Mutating a helical minibinder against an MD-2-related protein

A tryptophan on a helix of the target was the most distinctive residue of the site, a largely nonpolar surface that also took in neighbouring strands and loops. The target was the MD-2-related lipid-recognition domain-containing protein of Periophthalmus magnuspinnatus, and the binder was a 66-residue helical minibinder. All structures and outcomes described here were computed, and none was measured.

Target sequence: SKTCLNCTIIMIRLIKSMQVLGFEWKNCGKPDDPAVLNTLNVAPDPISIPGQLKADASGRTAVELISPLALNMTIEKAVAGFWVKIPCVDDMGSCHYSDACDVLNMLVPPGQDCPEPLHAYGLPCRCPFKAGLYSLPPSDFFIPNLDLPYWLTNGKYRARGMLGQDGAELGCLELGLTIHSG

Starting binder sequence: GLSPETVQELFEFFFEFGYEMGYTKEGAANLLREHLENTFDLSPEEVEKIVDQFRAYWEEMARLRQ

The predicted pose of the binder on its target:
Amino acid sequence: SKTCLNCTIIMIRLIKSMQVLGFEWKNCGKPDDPAVLNTLNVAPDPISIPGQLKADASGRTAVELISPLALNMTIEKAVAGFWVKIPCVDDMGSCHYSDACDVLNMLVPPGQDCPEPLHAYGLPCRCPFKAGLYSLPPSDFFIPNLDLPYWLTNGKYRARGMLGQDGAELGCLELGLTIHSG
Amino acid sequence: GLSPETVQELFEFFFEFGYEMGYTKEGAANLLREHLENTFDLSPEEVEKIVDQFRAYWEEMARLRQ
């Protein structure tokens, strides 16, 4: 029989490829954190920019999420097999936001309906967020062409967001994703 | 030590990011230093040798962008 160092290498590559970062997520908070995500699905994997994506999600919070709502973001890009932190530049990247509610107000100014499909499902898109259960049924979103360099919009990314209030942790979410842009 | 391939990929990332985002040579060098210190088990002397090489790389690549 042909001992197949190449077959073994190919099998290891295939196993690693089957375990290669596609879309993944996890709660990264303390067990008693009041805000948790229960489900999150995103397709396609990799995500194309520009392009369509389909997502569904569910989660809950045991406490009202109100201003000020601190957010610590850590965003990393895979470079040469290592995670390299993308520093904060002009409030983009691995930044600390003293009040994420202000960020939401910038994205969806007060007085406007929440963007579809959130509005159609009666889901909130700005603070305050009442304690309770939240569910987004499978929905289509379009991601437009971004004015970012190719090397920044192609590759494997890992992001972690931690919500806090008055020095207390409320929740933590970690995402891993792969982006292709054209 | 780090392979030459790894060093080259790190230099490319920190130059492209730093140059596009308006960092100075020293600003980008500091980002690389922080990454090396946090990611690899390197002595301070090894880290500074690589950072010095990056400064030279930056000067060459920035000139080519002009």

Each trial made one mutation in the baseline, the best design up to that point, which at first was the starting binder.

Trial 1 made F14L in the binder's first helix, where the phenylalanine rested against target V84. The mutation was expected to reduce affinity greatly, and it was dropped. The variant could not be placed reliably on the target. Leucine is also hydrophobic, so the ring's size or shape probably mattered, either for meeting V84 or for supporting the binder's own fold.

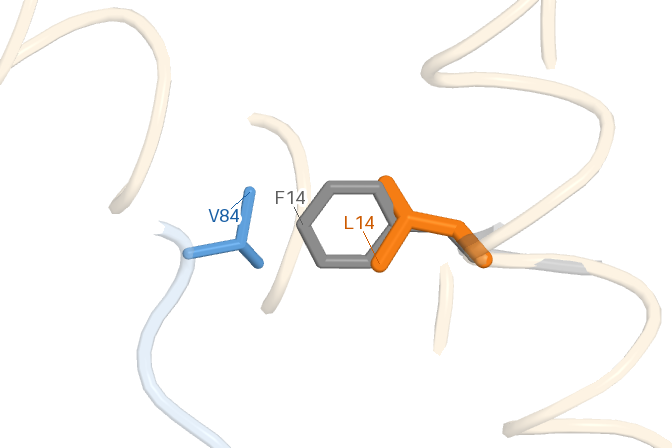
F14L near target V84, with the variant laid onto the earlier design's pose, the old side chain in gray, the new one in orange and the target in blue. Throughout, dashed lines are the polar contacts of just the one model drawn; the text counts only contacts that most of the models share.

Trial 2 was E20Y, further along the first helix, where the glutamate lay against target W151. This was expected to enhance affinity greatly, and the variant became the baseline. The tyrosine kept W151 and also reached target P149, while binder F17 gained a contact with target L152. A flat aromatic ring likely suited the tryptophan and proline surfaces better than a charged carboxylate did.

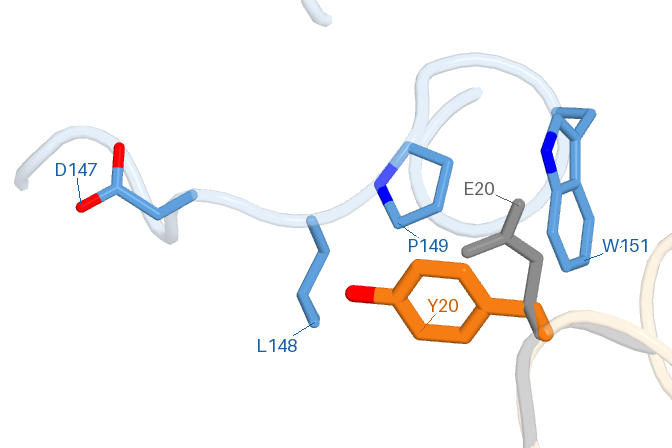
E20Y with target D147, L148, P149 and W151.

In trial 3, Y23E replaced a binder loop tyrosine that touched target V89. A large reduction in affinity was predicted, so the tyrosine stayed. The glutamate only grazed V89. Binder F17 picked up V89 but lost target L152, and binder T39 lost target F82. A charged group was probably a poor cover for the valine, and the effects seemed to spread across the interface.

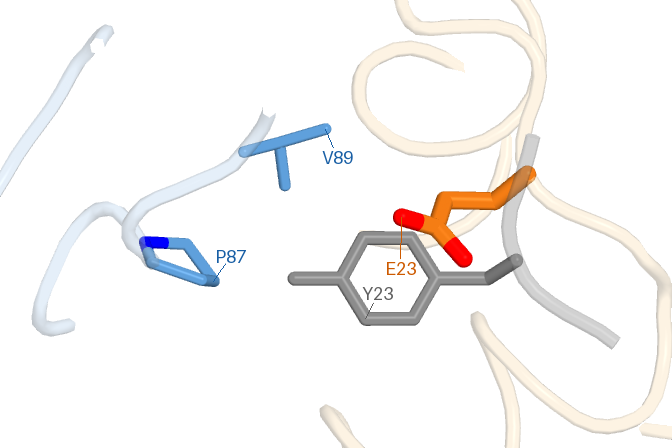
Y23E beside target P87 and V89.

Trial 4 introduced A56E in the binder's third helix, at an alanine with no lasting target contact. Predicted affinity was essentially unchanged, and the baseline stood. The glutamate did not engage the target either, which presumably explained why the added charge mattered so little.

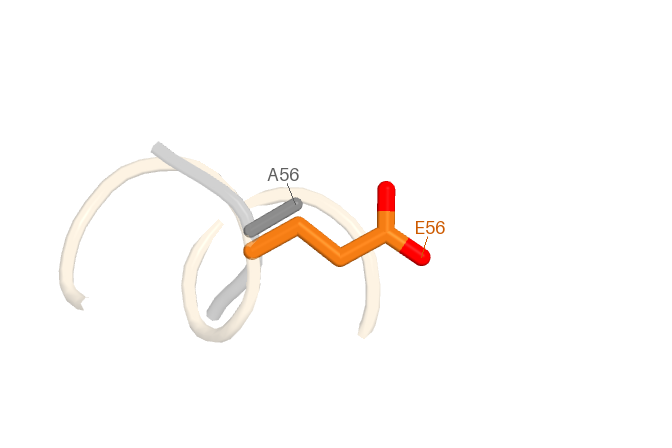
A56E, with no target residue near enough to be drawn.

Trial 5 tested T6I near the start of the first helix, where the baseline's threonine touched target F82. The mutation was expected to enhance affinity and was carried forward with E20Y. Isoleucine met the same residue, so no new partner accounted for the gain. Exchanging a hydroxyl for more hydrocarbon may have given the phenylalanine ring a better surface to lie against.

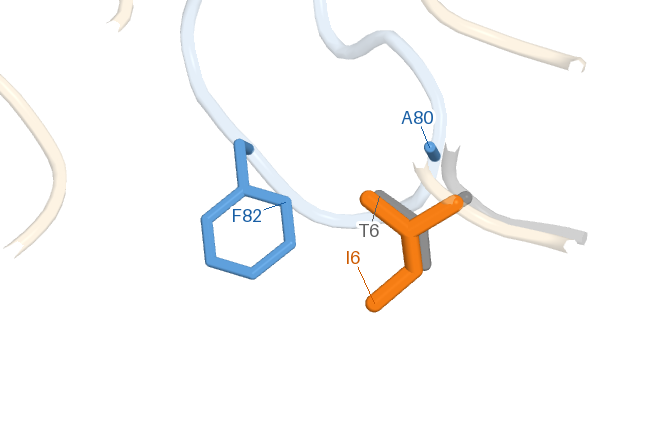
T6I with target A80 and F82.

Trial 6, F17A, changed a first-helix residue that sat among target I86, P87, W151 and L152. Affinity was expected to fall sharply, and the mutation was discarded. No dependable bound arrangement emerged. A methyl group presumably could not fill the space where the ring had bridged a loop and a helix of the target.

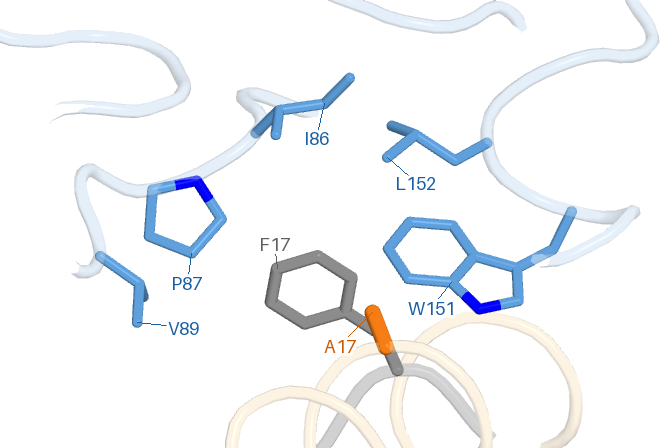
F17A among target I86, P87, V89, W151 and L152.

Trial 7 made Y20M, replacing the first-helix tyrosine that lay on target P149 and W151. It was expected to reduce affinity substantially, so Y20 was retained. Methionine still touched both residues, and the contacts alone did not explain the loss. Taken with the original glutamate, the result suggested that a broad, rigid ring served here better than a flexible chain, charged or not.

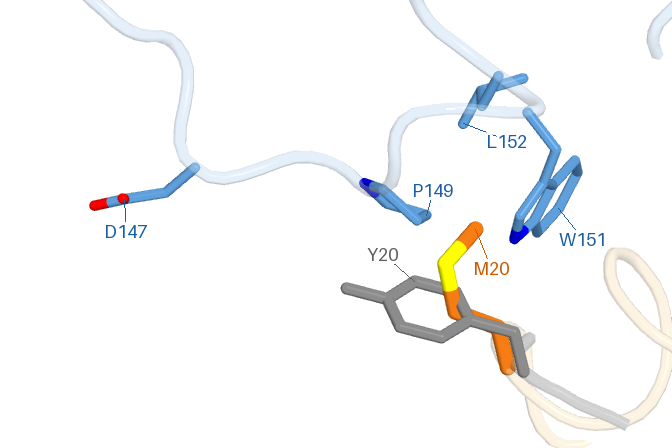
Y20M with target D147, P149, W151 and L152.

Trial 8 was F17I, at the first-helix phenylalanine that contacted target I86, P87, W151 and L152. The prediction was for greatly reduced affinity, and the baseline held. Of those partners, isoleucine kept only W151. Binder F13 lost its own contact with W151, and a hydrogen bond gained between binder E9 and the backbone of target A80 did not compensate. Hydrophobicity alone seemed insufficient without the reach of the ring.

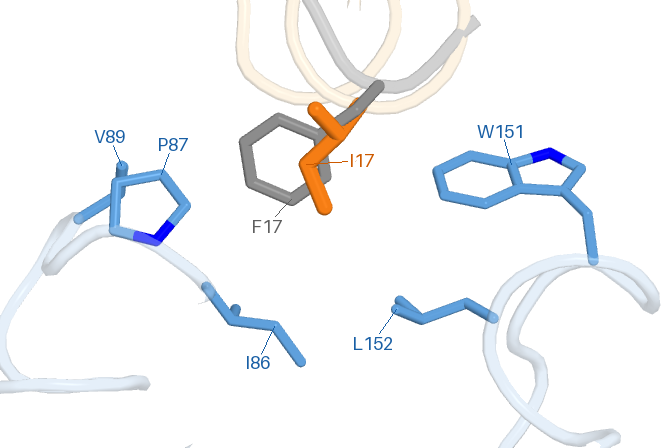
F17I among target I86, P87, V89, W151 and L152.

In trial 9, L10F altered a first-helix leucine that, in this baseline, lightly brushed target V79 and V84. The change was expected to enhance affinity, and it joined T6I and E20Y in the baseline. The phenylalanine settled against target V79 and F82, and binder I6 gained target A80. The larger side chain probably filled room over the target's strands that leucine had left open.

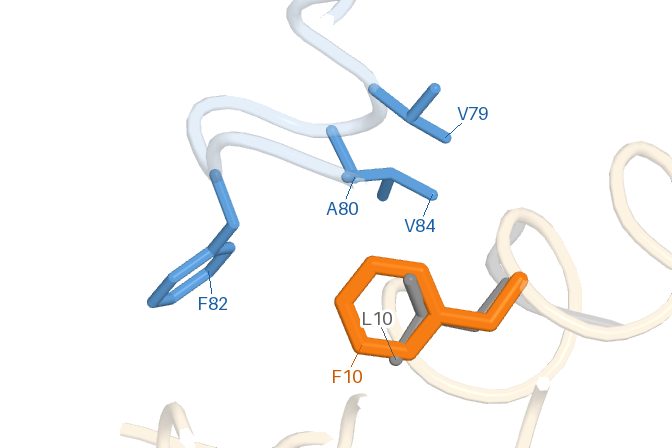
L10F with target V79, A80, F82 and V84.

Trial 10 made E16M at a first-helix glutamate lying against target W151. Expected affinity stayed about the same, and the mutation was not kept. Methionine touched the same tryptophan and nothing new. The hydrocarbon portion of either side chain may have been enough for this contact.

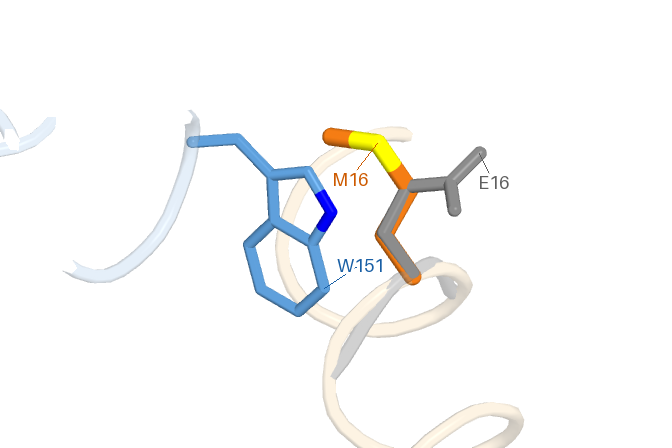
E16M next to target W151.

Trial 11 placed H35W in the binder's second helix, where the histidine met target V84. It was expected to reduce affinity markedly, so H35 remained. The tryptophan touched target F82, W83 and V84 and formed a hydrogen bond to the W83 backbone. Elsewhere, however, binder I6 lost target A80, binder F13 lost target I86, and binder T39 lost target F82. The bulky indole may have made its local gains by prying the surrounding interface out of position.

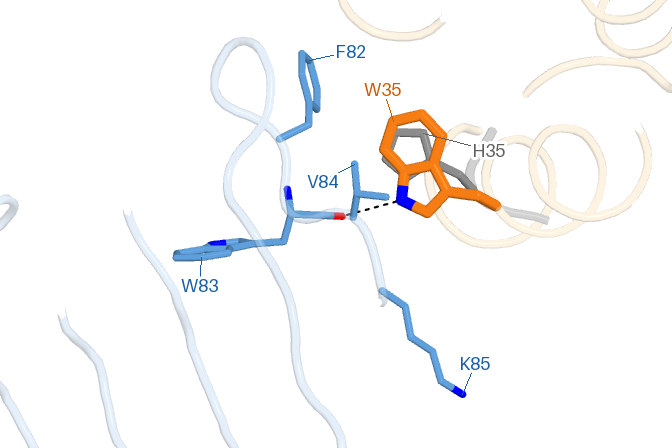
H35W along target F82, W83, V84 and K85.

Trial 12, T39D, changed a second-helix threonine in contact with target F82. Reduced affinity was predicted, and the variant was set aside. The aspartate lost F82 and made only glancing contact with target W83. A carboxylate, which prefers water, was likely a poorer neighbour for the aromatic ring than threonine with its methyl group.

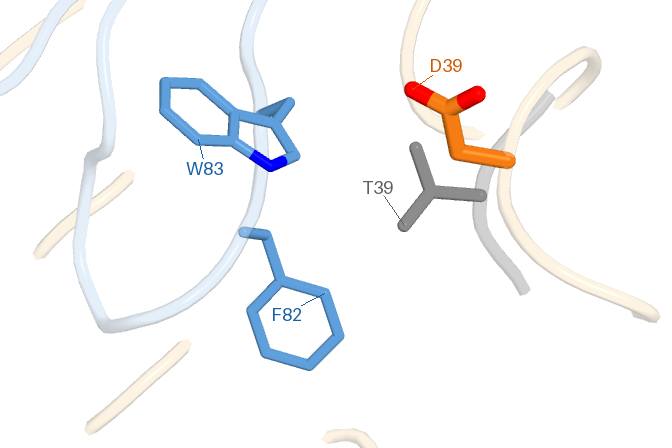
T39D near target F82 and W83.

Trial 13 tested F13K in the middle of the first helix, where the ring touched target V79, V84, I86 and W151. This mutation was expected to reduce affinity severely and was not adopted. The position of the variant on the target was uncertain, leaving no contacts to interpret. Lysine would probably have brought an unpaired charge into a nonpolar patch while removing the ring that covered it.

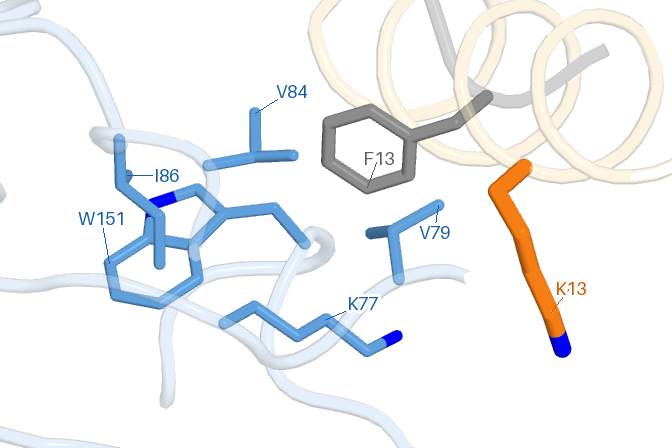
F13K with target K77, V79, V84, I86 and W151.

In trial 14, F40Y added a hydroxyl to a binder loop residue that leaned on target F82. Affinity was expected to decline, and the baseline kept F40. Tyrosine still met F82, so the contacts offered no explanation. One possibility was that the hydroxyl was partly buried without a hydrogen-bonding partner.

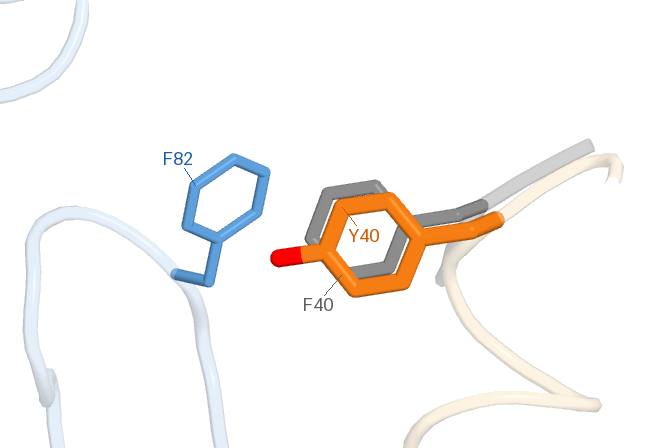
F40Y beside target F82.

Trial 15 was F13Y, at the first-helix ring resting on target V79, V84, I86 and W151. It left predicted affinity about level, and F13 stayed. Tyrosine lost I86 but held V79, V84 and W151. The contrast with lysine suggested that this position could accept a polar group as long as it stayed uncharged and aromatic.

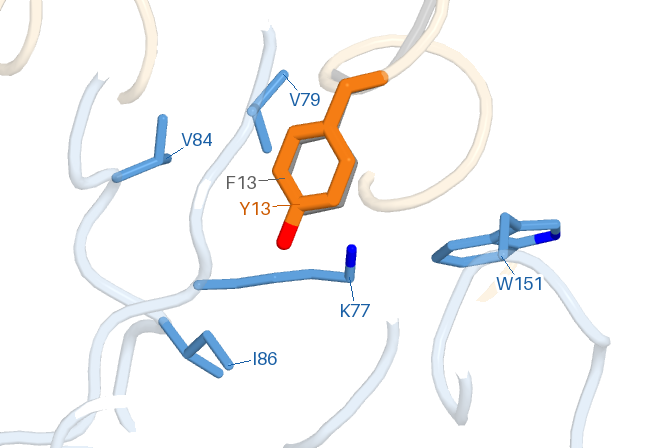
F13Y with target K77, V79, V84, I86 and W151.

Trial 16 made M21R at the end of the first helix, where methionine lay against target V89. A steep reduction in affinity was expected, and the mutation was rejected. The modelling gave no trustworthy placement for the variant. Arginine's large, charged tip was probably hard to accommodate beside this nonpolar stretch of target loop.

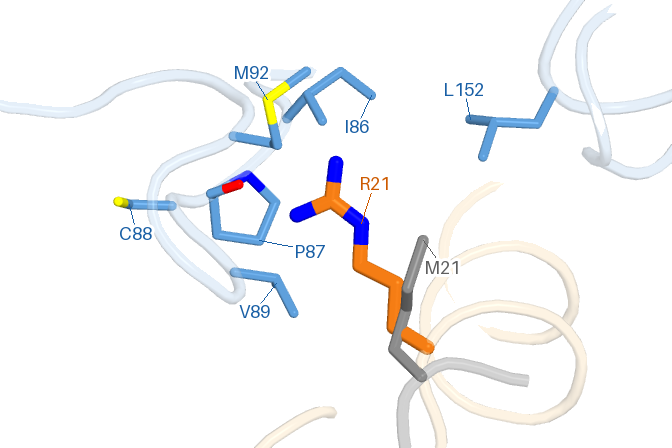
M21R laid onto the earlier design's pose, with target I86, P87, C88, V89, M92 and L152.

Trial 17, E9K, reversed the charge of a first-helix residue touching target A80. No appreciable change in affinity was predicted, so the baseline was left alone. Lysine touched A80 as well, suggesting that the contact depended on the stem of the side chain and little on its charge.

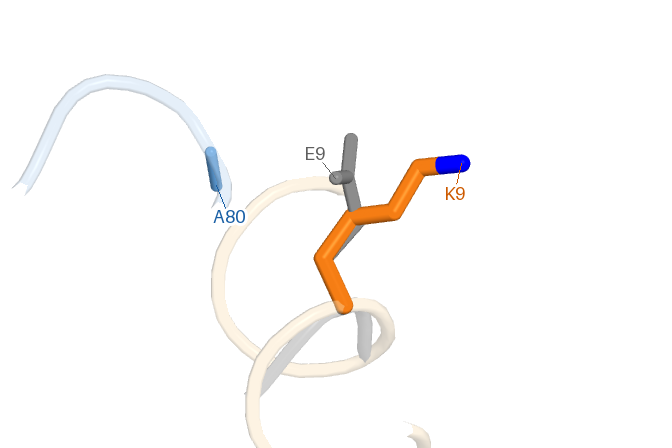
E9K next to target A80.

Trial 18 introduced Y23V at the binder loop tyrosine that met target V89. It was expected to reduce affinity and was not carried forward. Valine maintained the V89 contact and binder F10 gained target V84, but binder F13 lost target I86 and binder F17 lost target L152. The predicted penalty was smaller than with glutamate, so nonpolar character probably helped here, while the full ring may also have kept the binder well seated.

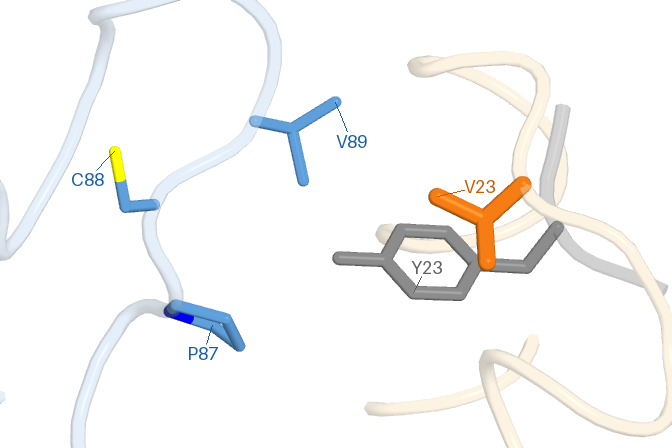
Y23V with target P87, C88 and V89.

The best design overall was the baseline set in trial 9, carrying T6I, L10F and E20Y. Together these mutations were expected to enhance affinity greatly over the start, and the interface was modelled with confidence.

Final binder sequence: GLSPEIVQEFFEFFFEFGYYMGYTKEGAANLLREHLENTFDLSPEEVEKIVDQFRAYWEEMARLRQ

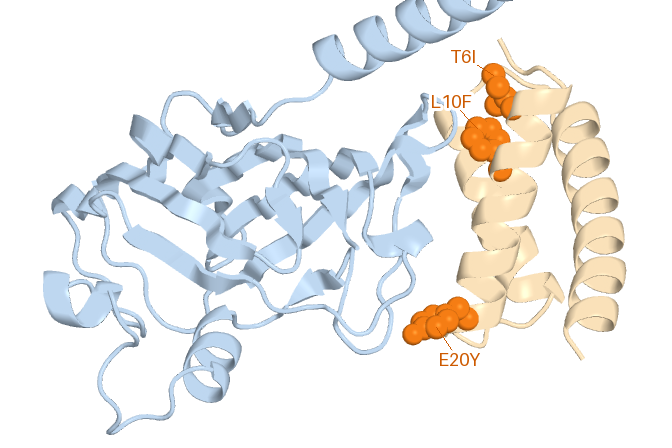
The whole final complex, with the target in pale blue, the binder in pale orange and the side chains changed by T6I, L10F and E20Y as orange spheres.

For this target, the predictions favored a binder helix with a continuous nonpolar face rich in aromatic rings. At one end, isoleucine at binder position 6 and phenylalanine at 10 covered target V79, A80 and F82. In the middle, the preference was for phenylalanine or tyrosine at 13, phenylalanine at 14 against target V84, and phenylalanine at 17 spanning from target I86 and P87 to W151 and L152. At the other end, tyrosine at 20 suited target P149 and W151, while methionine at 21 and the loop tyrosine at 23 suited target V89. Alongside this face, binder H35, T39 and F40 were each preferred to the single alternative tried.

The predictions disfavored charges at binder positions 13, 21, 23 and 39, nonaromatic replacements at 14, 17, 20 and 23, tryptophan at 35, and an added hydroxyl at 40. Positions 9, 16 and 56 tolerated the changes of charge that were tested. Predicted affinity rose where a larger, more hydrophobic side chain extended the nonpolar face without costing contacts elsewhere.